Refining a nanobody against an LXG domain-containing protein

The target is an LXG domain-containing protein, or possibly one domain of it: MQKYRDIMVQVIDLTSTMIEGTTHMQVLLKEGKFEQSIILFEDVMKAYAAVERSVAPVLVELEQEDVQGQLVKVRESLELVVSAFEKKEFAHSKELLQFGLIPALKKTEAQFTNAFSTYLVS

The starting binder is a nanobody: QVQLVESGGGLVQPGGSLRLSCAASGSILSRFLEGWYRQAPGKQRELVAHIGLRGITNYADSVKGRFTISRDNAKNTVYLQMNSLKPEDTAVYYCNEPPPPSELFRRALPLLQDSWGQGTQVTVSS

The predicted pose of the binder on its target:
Amino acid sequence: MQKYRDIMVQVIDLTSTMIEGTTHMQVLLKEGKFEQSIILFEDVMKAYAAVERSVAPVLVELEQEDVQGQLVKVRESLELVVSAFEKKEFAHSKELLQFGLIPALKKTEAQFTNAFSTYLVS
Amino acid sequence: QVQLVESGGGLVQPGGSLRLSCAASGSILSRFLEGWYRQAPGKQRELVAHIGLRGITNYADSVKGRFTISRDNAKNTVYLQMNSLKPEDTAVYYCNEPPPPSELFRRALPLLQDSWGQGTQVTVSS
Repeated sequence: MQKYRDIMVQVIDLTSTMIEGTTHMQVLLKEGKFEQSIILFEDVMKAYAAVERSVAPVLVELEQEDVQGQLVKVRESLELVVSAFEKKEFAHSKELLQFGLIPALKKTEAQFTNAFSTYLVS
Repeated sequence: QVQLVESGGGLVQPGGSLRLSCAASGSILSRFLEGWYRQAPGKQRELVAHIGLRGITNYADSVKGRFTISRDNAKNTVYLQMNSLKPEDTAVYYCNEPPPPSELFRRALPLLQDSWGQGTQVTVSS
């Protein structure tokens, strides 16, 4: 588990950054800056991919099936936002952020914190 | 966990054409965000072409007008059509999820270090 400690810290921090990024997307959408929001969303998706790949072996070794399932829910929420942007449904994308993706990310951050807490205390 | 499989490389004469394919599964990016990169012997890996969420494409100056990136969402496949090939195009070509470009997400870079596949060799004989 010591070898995963850096990954645990990094994925929690990156998930928090994704929450910050998606919150900024809400501001961009409210201001009508749709293309800037789409560009930021691409970065959020890249960050999610990094989290997903890096944390996978940790979740398997810790037998954290509930957290694995939560990551699927985040991916599904991301796919809904992608679909809304492709269709230029920006009002719908705001709803998907507020009621879907951002809550899913916050729950994921909490689950990472809970699952990793005993390994991060020195 | 993400499997990125490049194909379509080979040996071709200058002026020839090749079409590269990238198939992936298990990643949101394989459907919507793809980049093609290349690495020649002794050189750093460089971006060749990128296709974004809305289908907006970007190309390296050295390939503009000769290469075309495209996506088939039904097949979860991204293509790189390479025309008018030159000896300097000789490299191993990779499709991959590009690292986050923004300052906000720079911390993702260490986590992306091992996301590259085996690549596909393109050789243009002089």

The site is largely helical. The binder's CDR1 and CDR2 loops cover a hydrophobic patch around target M45 and V82, while CDR3 runs past target D43 and K46 toward L14 and T17. Numbering is sequential along each chain rather than by an antibody scheme, and edits always refer to the binder. Every structure and binding effect here is computed, and none has been measured.

What happens when the starting design, the first running best, takes L29S and F105S? Predicted binding is weaker. Binder L29 rested on target M45, K46 and A49, and F105 on target T17, M18, D43, V44 and A47. The candidate has no reliable pose, plausibly because serines are too small and polar to replace that packing.

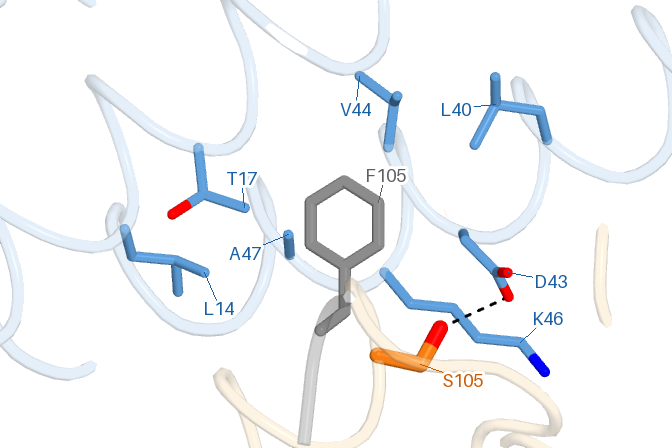
F105S is shown near target T17, D43, V44 and A47, with the old side chain gray, the new one orange and target residues blue. These views use one predicted model apiece and draw its polar contacts as dashes; the text follows the consensus of the predictions, so the two can differ.

How do L29P and L112K fare? They are predicted to impair binding, and the pose is uncertain. Proline may constrain CDR1 where it meets target M45, while lysine puts a charge where leucine touched target A50.

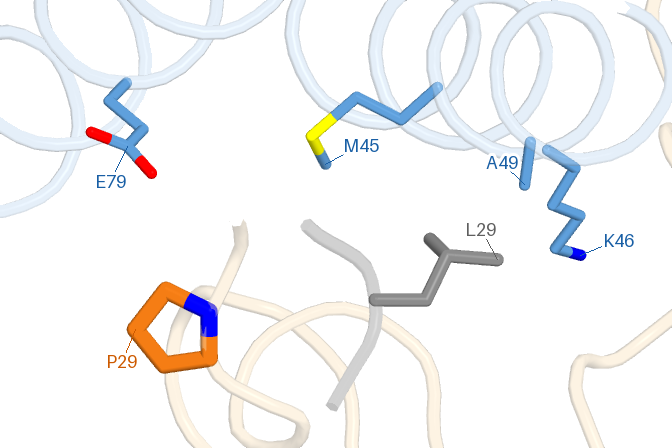
L29P is shown near target M45, K46 and A49, with the variant laid onto the earlier pose.

What about F32L with L104N? This candidate comes out behind in the prediction, with no dependable placement. Binder F32 lay against target V82 and E86, and L104 against target T17. Both edits reduce nonpolar surface, so either could be responsible.

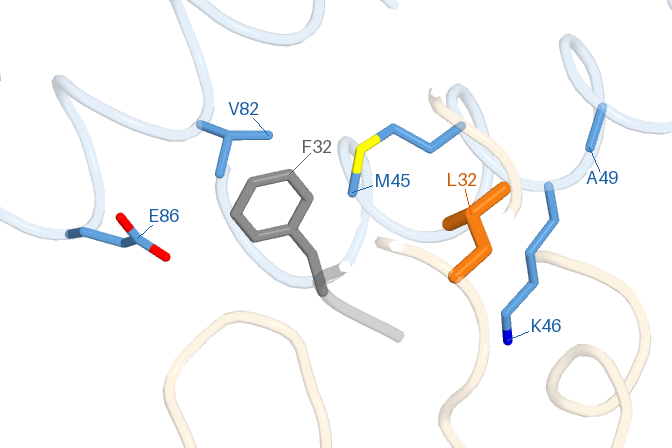
F32L is shown near target V82 and E86, with the variant laid onto the earlier pose.

What do S27T and L111I do? The candidate is predicted to bind worse. Binder S27 only grazed target A49 and E52, whereas L111 touched target Q10, A50 and S54, with a backbone hydrogen bond to the last. Without a trustworthy new pose, the cost of such conservative edits is unexplained.

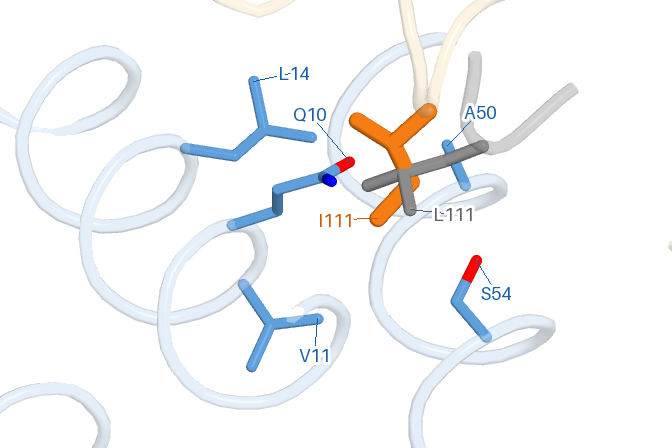
L111I is shown near target Q10, A50 and S54.

How does the binder respond to P98L and S102D? Predicted binding is weaker, and the pose is unresolved. Binder P98 merely brushed target K46, but S102 hydrogen-bonded to target D43. Aspartate there would face a like charge, and losing the proline may loosen CDR3.

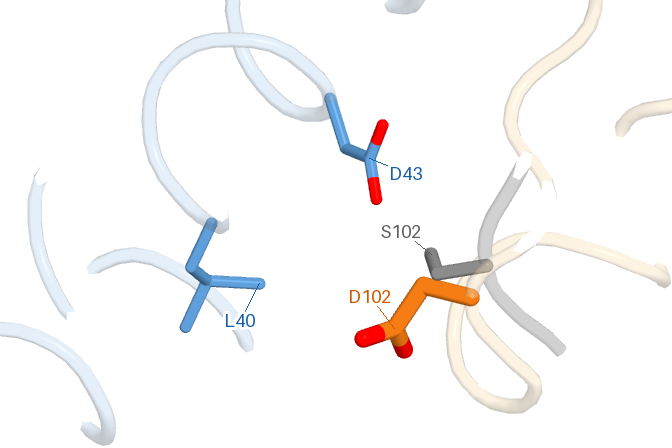
S102D is shown near target L40 and D43.

What if L104N is paired with L111H? The pair is predicted to impair binding, and no convincing pose emerges. More polar residues replace the leucines that met target T17 and the area around target A50, which may weaken the packing. The starting design remains the running best.

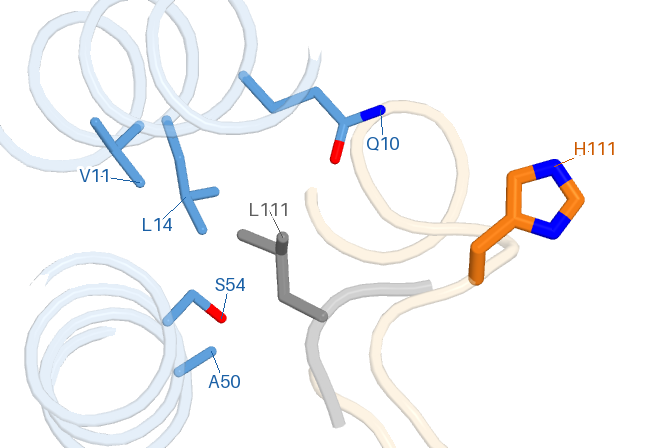
L111H is shown near target Q10, A50 and S54, with the variant laid onto the earlier pose.

Where do R54M and P101S lead? They are predicted to improve binding. Binder R54 formed a salt bridge with target E35 but sat near the like charge of target K88. Methionine gives up both, keeps contact with target I38 and adds target F85 and E86. Binder S101 trades proline's packing on target D43 and K46 for a backbone hydrogen bond to that aspartate, which proline, lacking an amide hydrogen, cannot donate. Either edit may help, and both enter the running best.

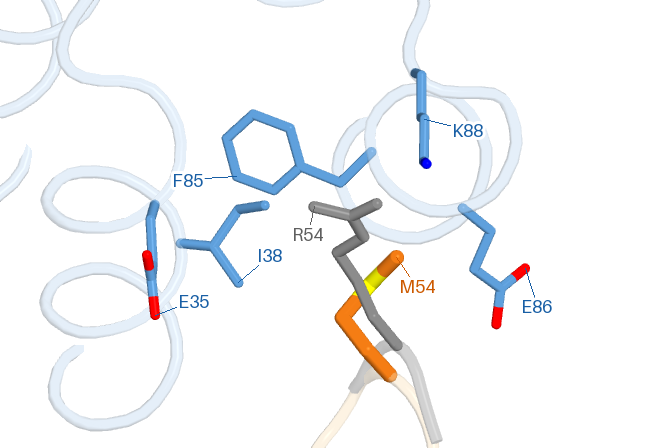
R54M is shown near target E35, I38, F85 and K88.

What follows from F32Y and A108L? Predicted binding is much stronger. Tyrosine keeps the ring's contacts with target M45 and V82, and leucine extends alanine's reach from target L14 to D13 as well. Elsewhere, binder D114 gains a salt bridge with target R53, and binder L112 a backbone hydrogen bond to it. CDR3 may be seated better, though neither edit can be credited alone. This candidate becomes the running best.

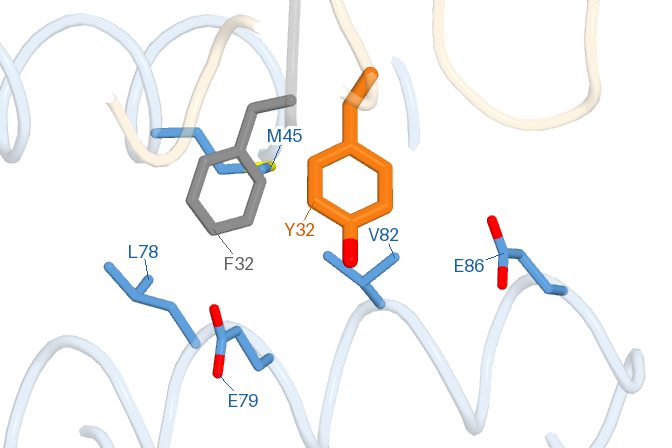
F32Y is shown near target M45, V82 and E86.

What is the effect of I56R and Q113P? The candidate comes out behind in the prediction. Binder position 56, previously without a stable contact, now touches target I39 and forms a salt bridge with target E42, and the proline settles against target R53. However, binder P98, F105 and L108 lose packing on target K46, L14 and D13 respectively, so the additions may disturb CDR3.

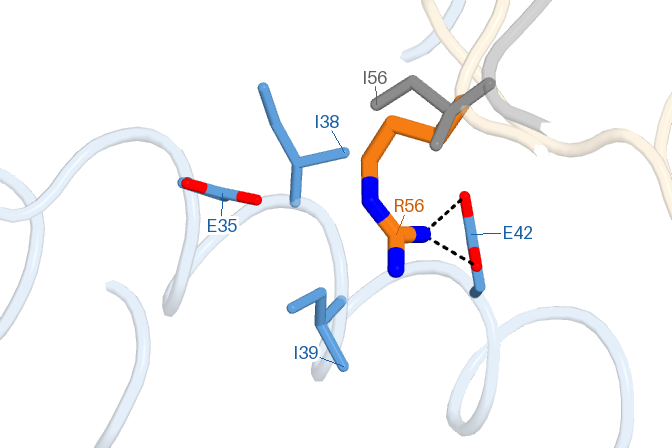
I56R is shown near target I39 and E42.

How do S27G and S102I compare? They are predicted to impair binding severely. Glycine drops a faint contact with target A49, and binder I28 loses target M45 and L78. Isoleucine packs against target L40 and D43 and retains the backbone hydrogen bond, but cannot make serine's side-chain bond to that aspartate. Both losses could matter.

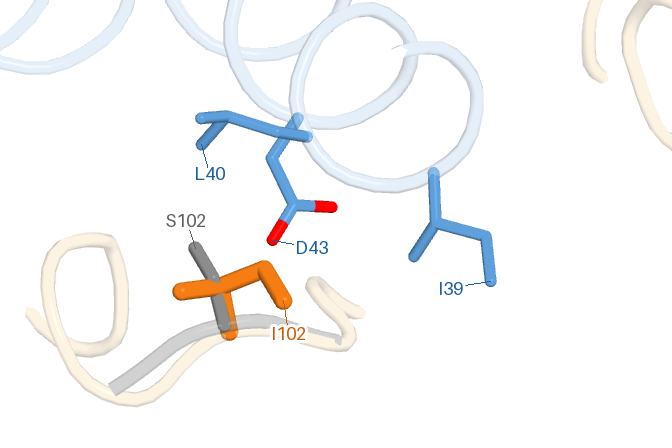
S102I is shown near target L40 and D43.

What comes of G52Y and L109H? This candidate is predicted to bind far worse. Tyrosine presses on target E42, which glycine hardly reached. Histidine leaves leucine's place on target K46 and A47 to hydrogen-bond with target D13 and T17. Binder I28 also loses target M45, Y48 and L78, suggesting a shifted fit that the new bonds do not repay.

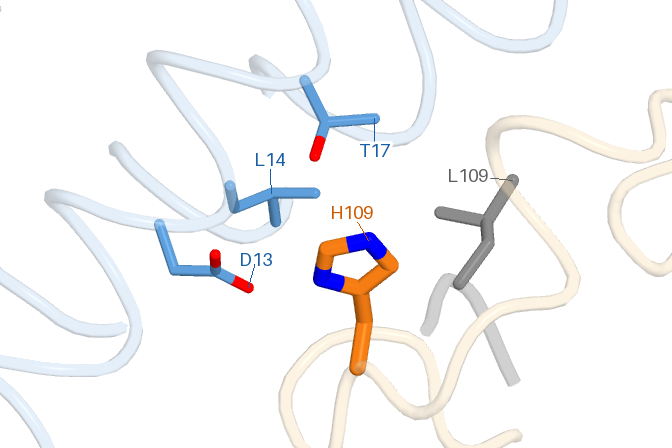
L109H is shown near target D13, L14 and T17, with the old binder laid onto the new pose.

What about L53Q together with L108F? Predicted binding is much weaker. Binder L53 nestled among target I38, F41, E42, M45 and V82. Glutamine keeps the backbone hydrogen bond to target E42 and adds a hydrogen bond to target E86, but loses that packing. Since phenylalanine retains target D13 and L14 and adds T17, the vacated hydrophobic patch seems the likelier cause.

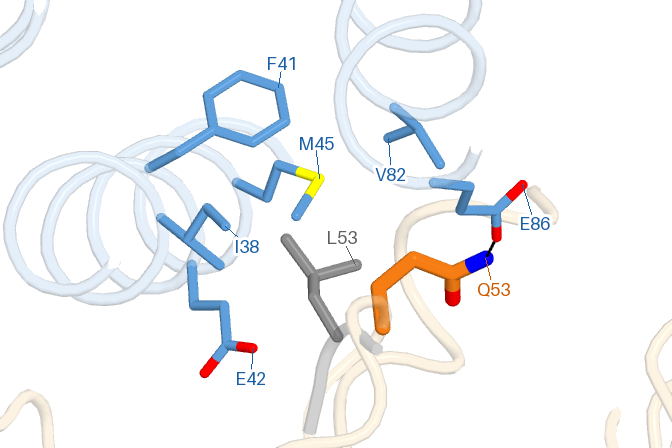
L53Q is shown near target I38, F41, M45, V82 and E86.

How do L29M and P98Q turn out? The candidate falls far behind in the prediction. Methionine keeps target M45 but exchanges K46 and A49 for Y48 and L78, perhaps crowding binder I28, which loses target Y48 and R75. Glutamine preserves proline's backbone hydrogen bond to target K46, but not its packing there.

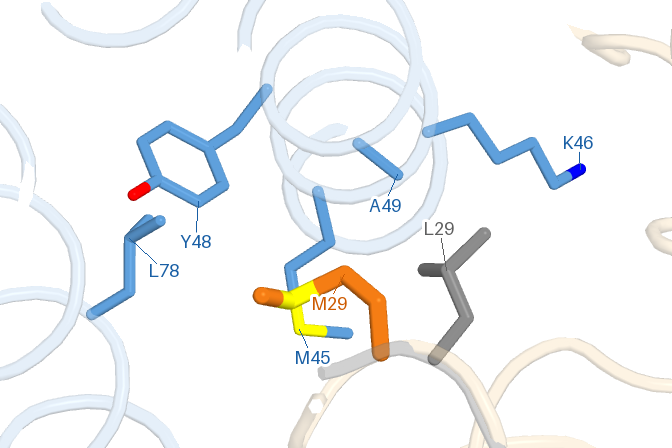
L29M is shown near target M45, K46, Y48 and L78.

And if L29M comes with S102Y? The pair is predicted to impair binding. Methionine makes the same exchange as before. Tyrosine lies against target I39, L40 and D43 and hydrogen-bonds to the backbone of target Q36, yet lacks serine's side-chain bond to target D43. Every replacement of binder S102 has given up that bond or a reliable pose, which suggests a small hydroxyl suits this spot.

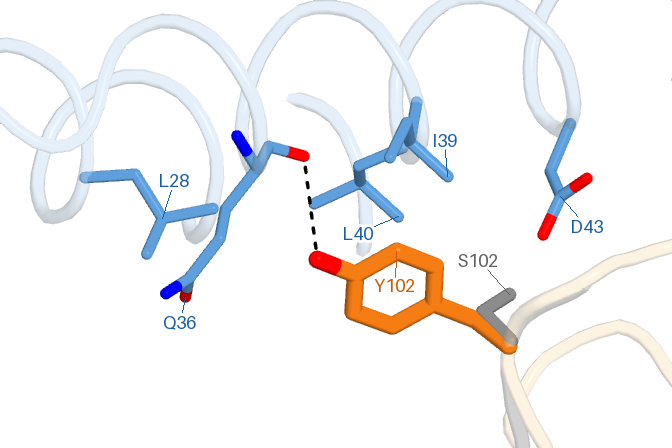
S102Y is shown near target Q36, I39, L40 and D43.

What do L33V and S101Y bring? The candidate is predicted to bind much worse. The shorter valine keeps target E42 but no longer reaches target K46. Tyrosine retains the backbone bond to target D43 and adds packing on target I39, E42 and D43, plus a hydrogen bond to target E42. Its bulk may displace CDR3, since binder F105, L108 and L109 each lose packing.

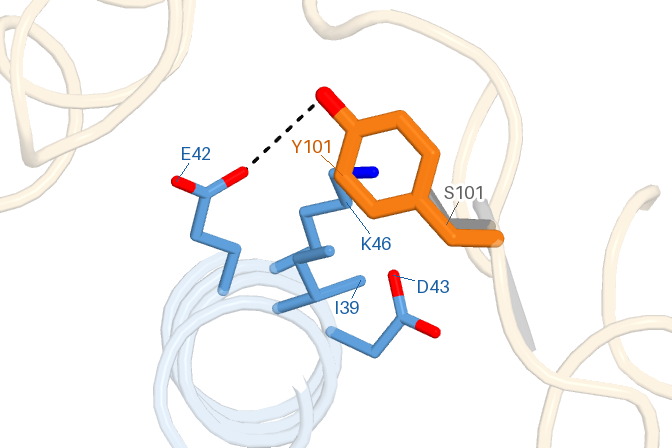
S101Y is shown near target I39, E42 and D43.

How does the design take L109F and L111N? Predicted binding is weaker. Phenylalanine finds no lasting contact where leucine sat on target K46 and A47. Binder position 111 is by now peripheral, skimming target Q10 with either side chain, so the lost packing at 109 is the more plausible explanation.

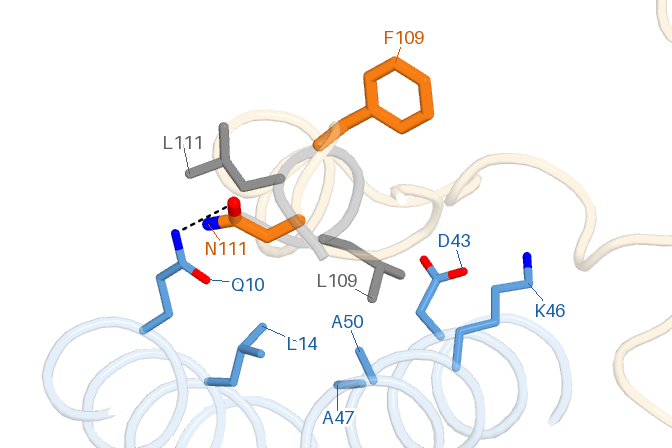
L109F and L111N are shown near target Q10, K46, A47 and A50.

What results from L29V and Y32N? They are predicted to impair binding greatly. Valine touches target M45 and L78 but gives up K46 and A49. Asparagine loses the ring's hold on target M45 and V82 altogether. Together they probably leave too little nonpolar surface on this patch.

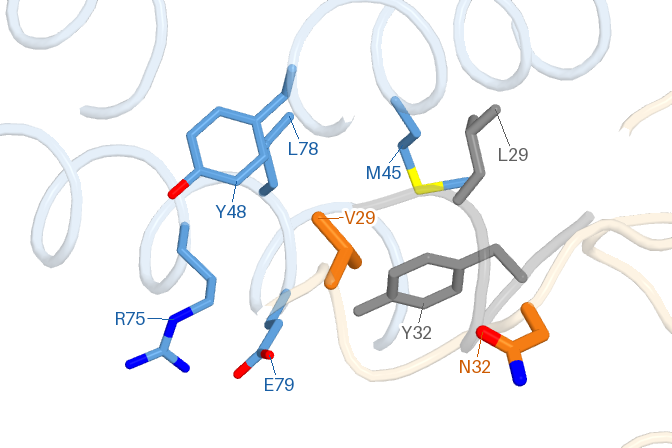
L29V and Y32N are shown near target M45, Y48 and L78, with the old binder laid onto the new pose.

The best design overall carries F32Y, R54M, P101S and A108L. It has a confidently modelled interface and is predicted to bind far better than the start: QVQLVESGGGLVQPGGSLRLSCAASGSILSRYLEGWYRQAPGKQRELVAHIGLMGITNYADSVKGRFTISRDNAKNTVYLQMNSLKPEDTAVYYCNEPPPSSELFRRLLPLLQDSWGQGTQVTVSS

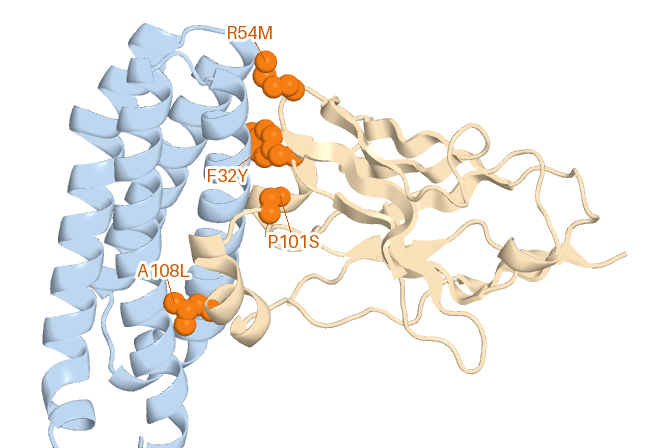
The final complex is shown with the target pale blue, the binder pale orange and the side chains that differ from the start as orange spheres.

Because edits came in pairs, preferences at single positions are inferences. On the patch around target M45 and V82, the predictions favor hydrophobic binder residues: I28, leucines at 29, 33 and 53, an aromatic ring at 32, and uncharged methionine at 54 beside target F85 and K88. At target D43 they favor small serines at binder 101 and 102, with the prolines at 98 and 99 offering backbone hydrogen bonds to target K46. Further along, binder F105 and leucines at 104, 108, 109 and 112 cover the surface around target L14, T17 and A47, and binder D114 pairs with target R53.

The predictions argue against shrinking these hydrophobic anchors or making them polar, against bulk or negative charge beside target D43, and against swapping leucine for a ring at binder 109. A new hydrogen bond or salt bridge is not expected to help if it costs packing that is already in place.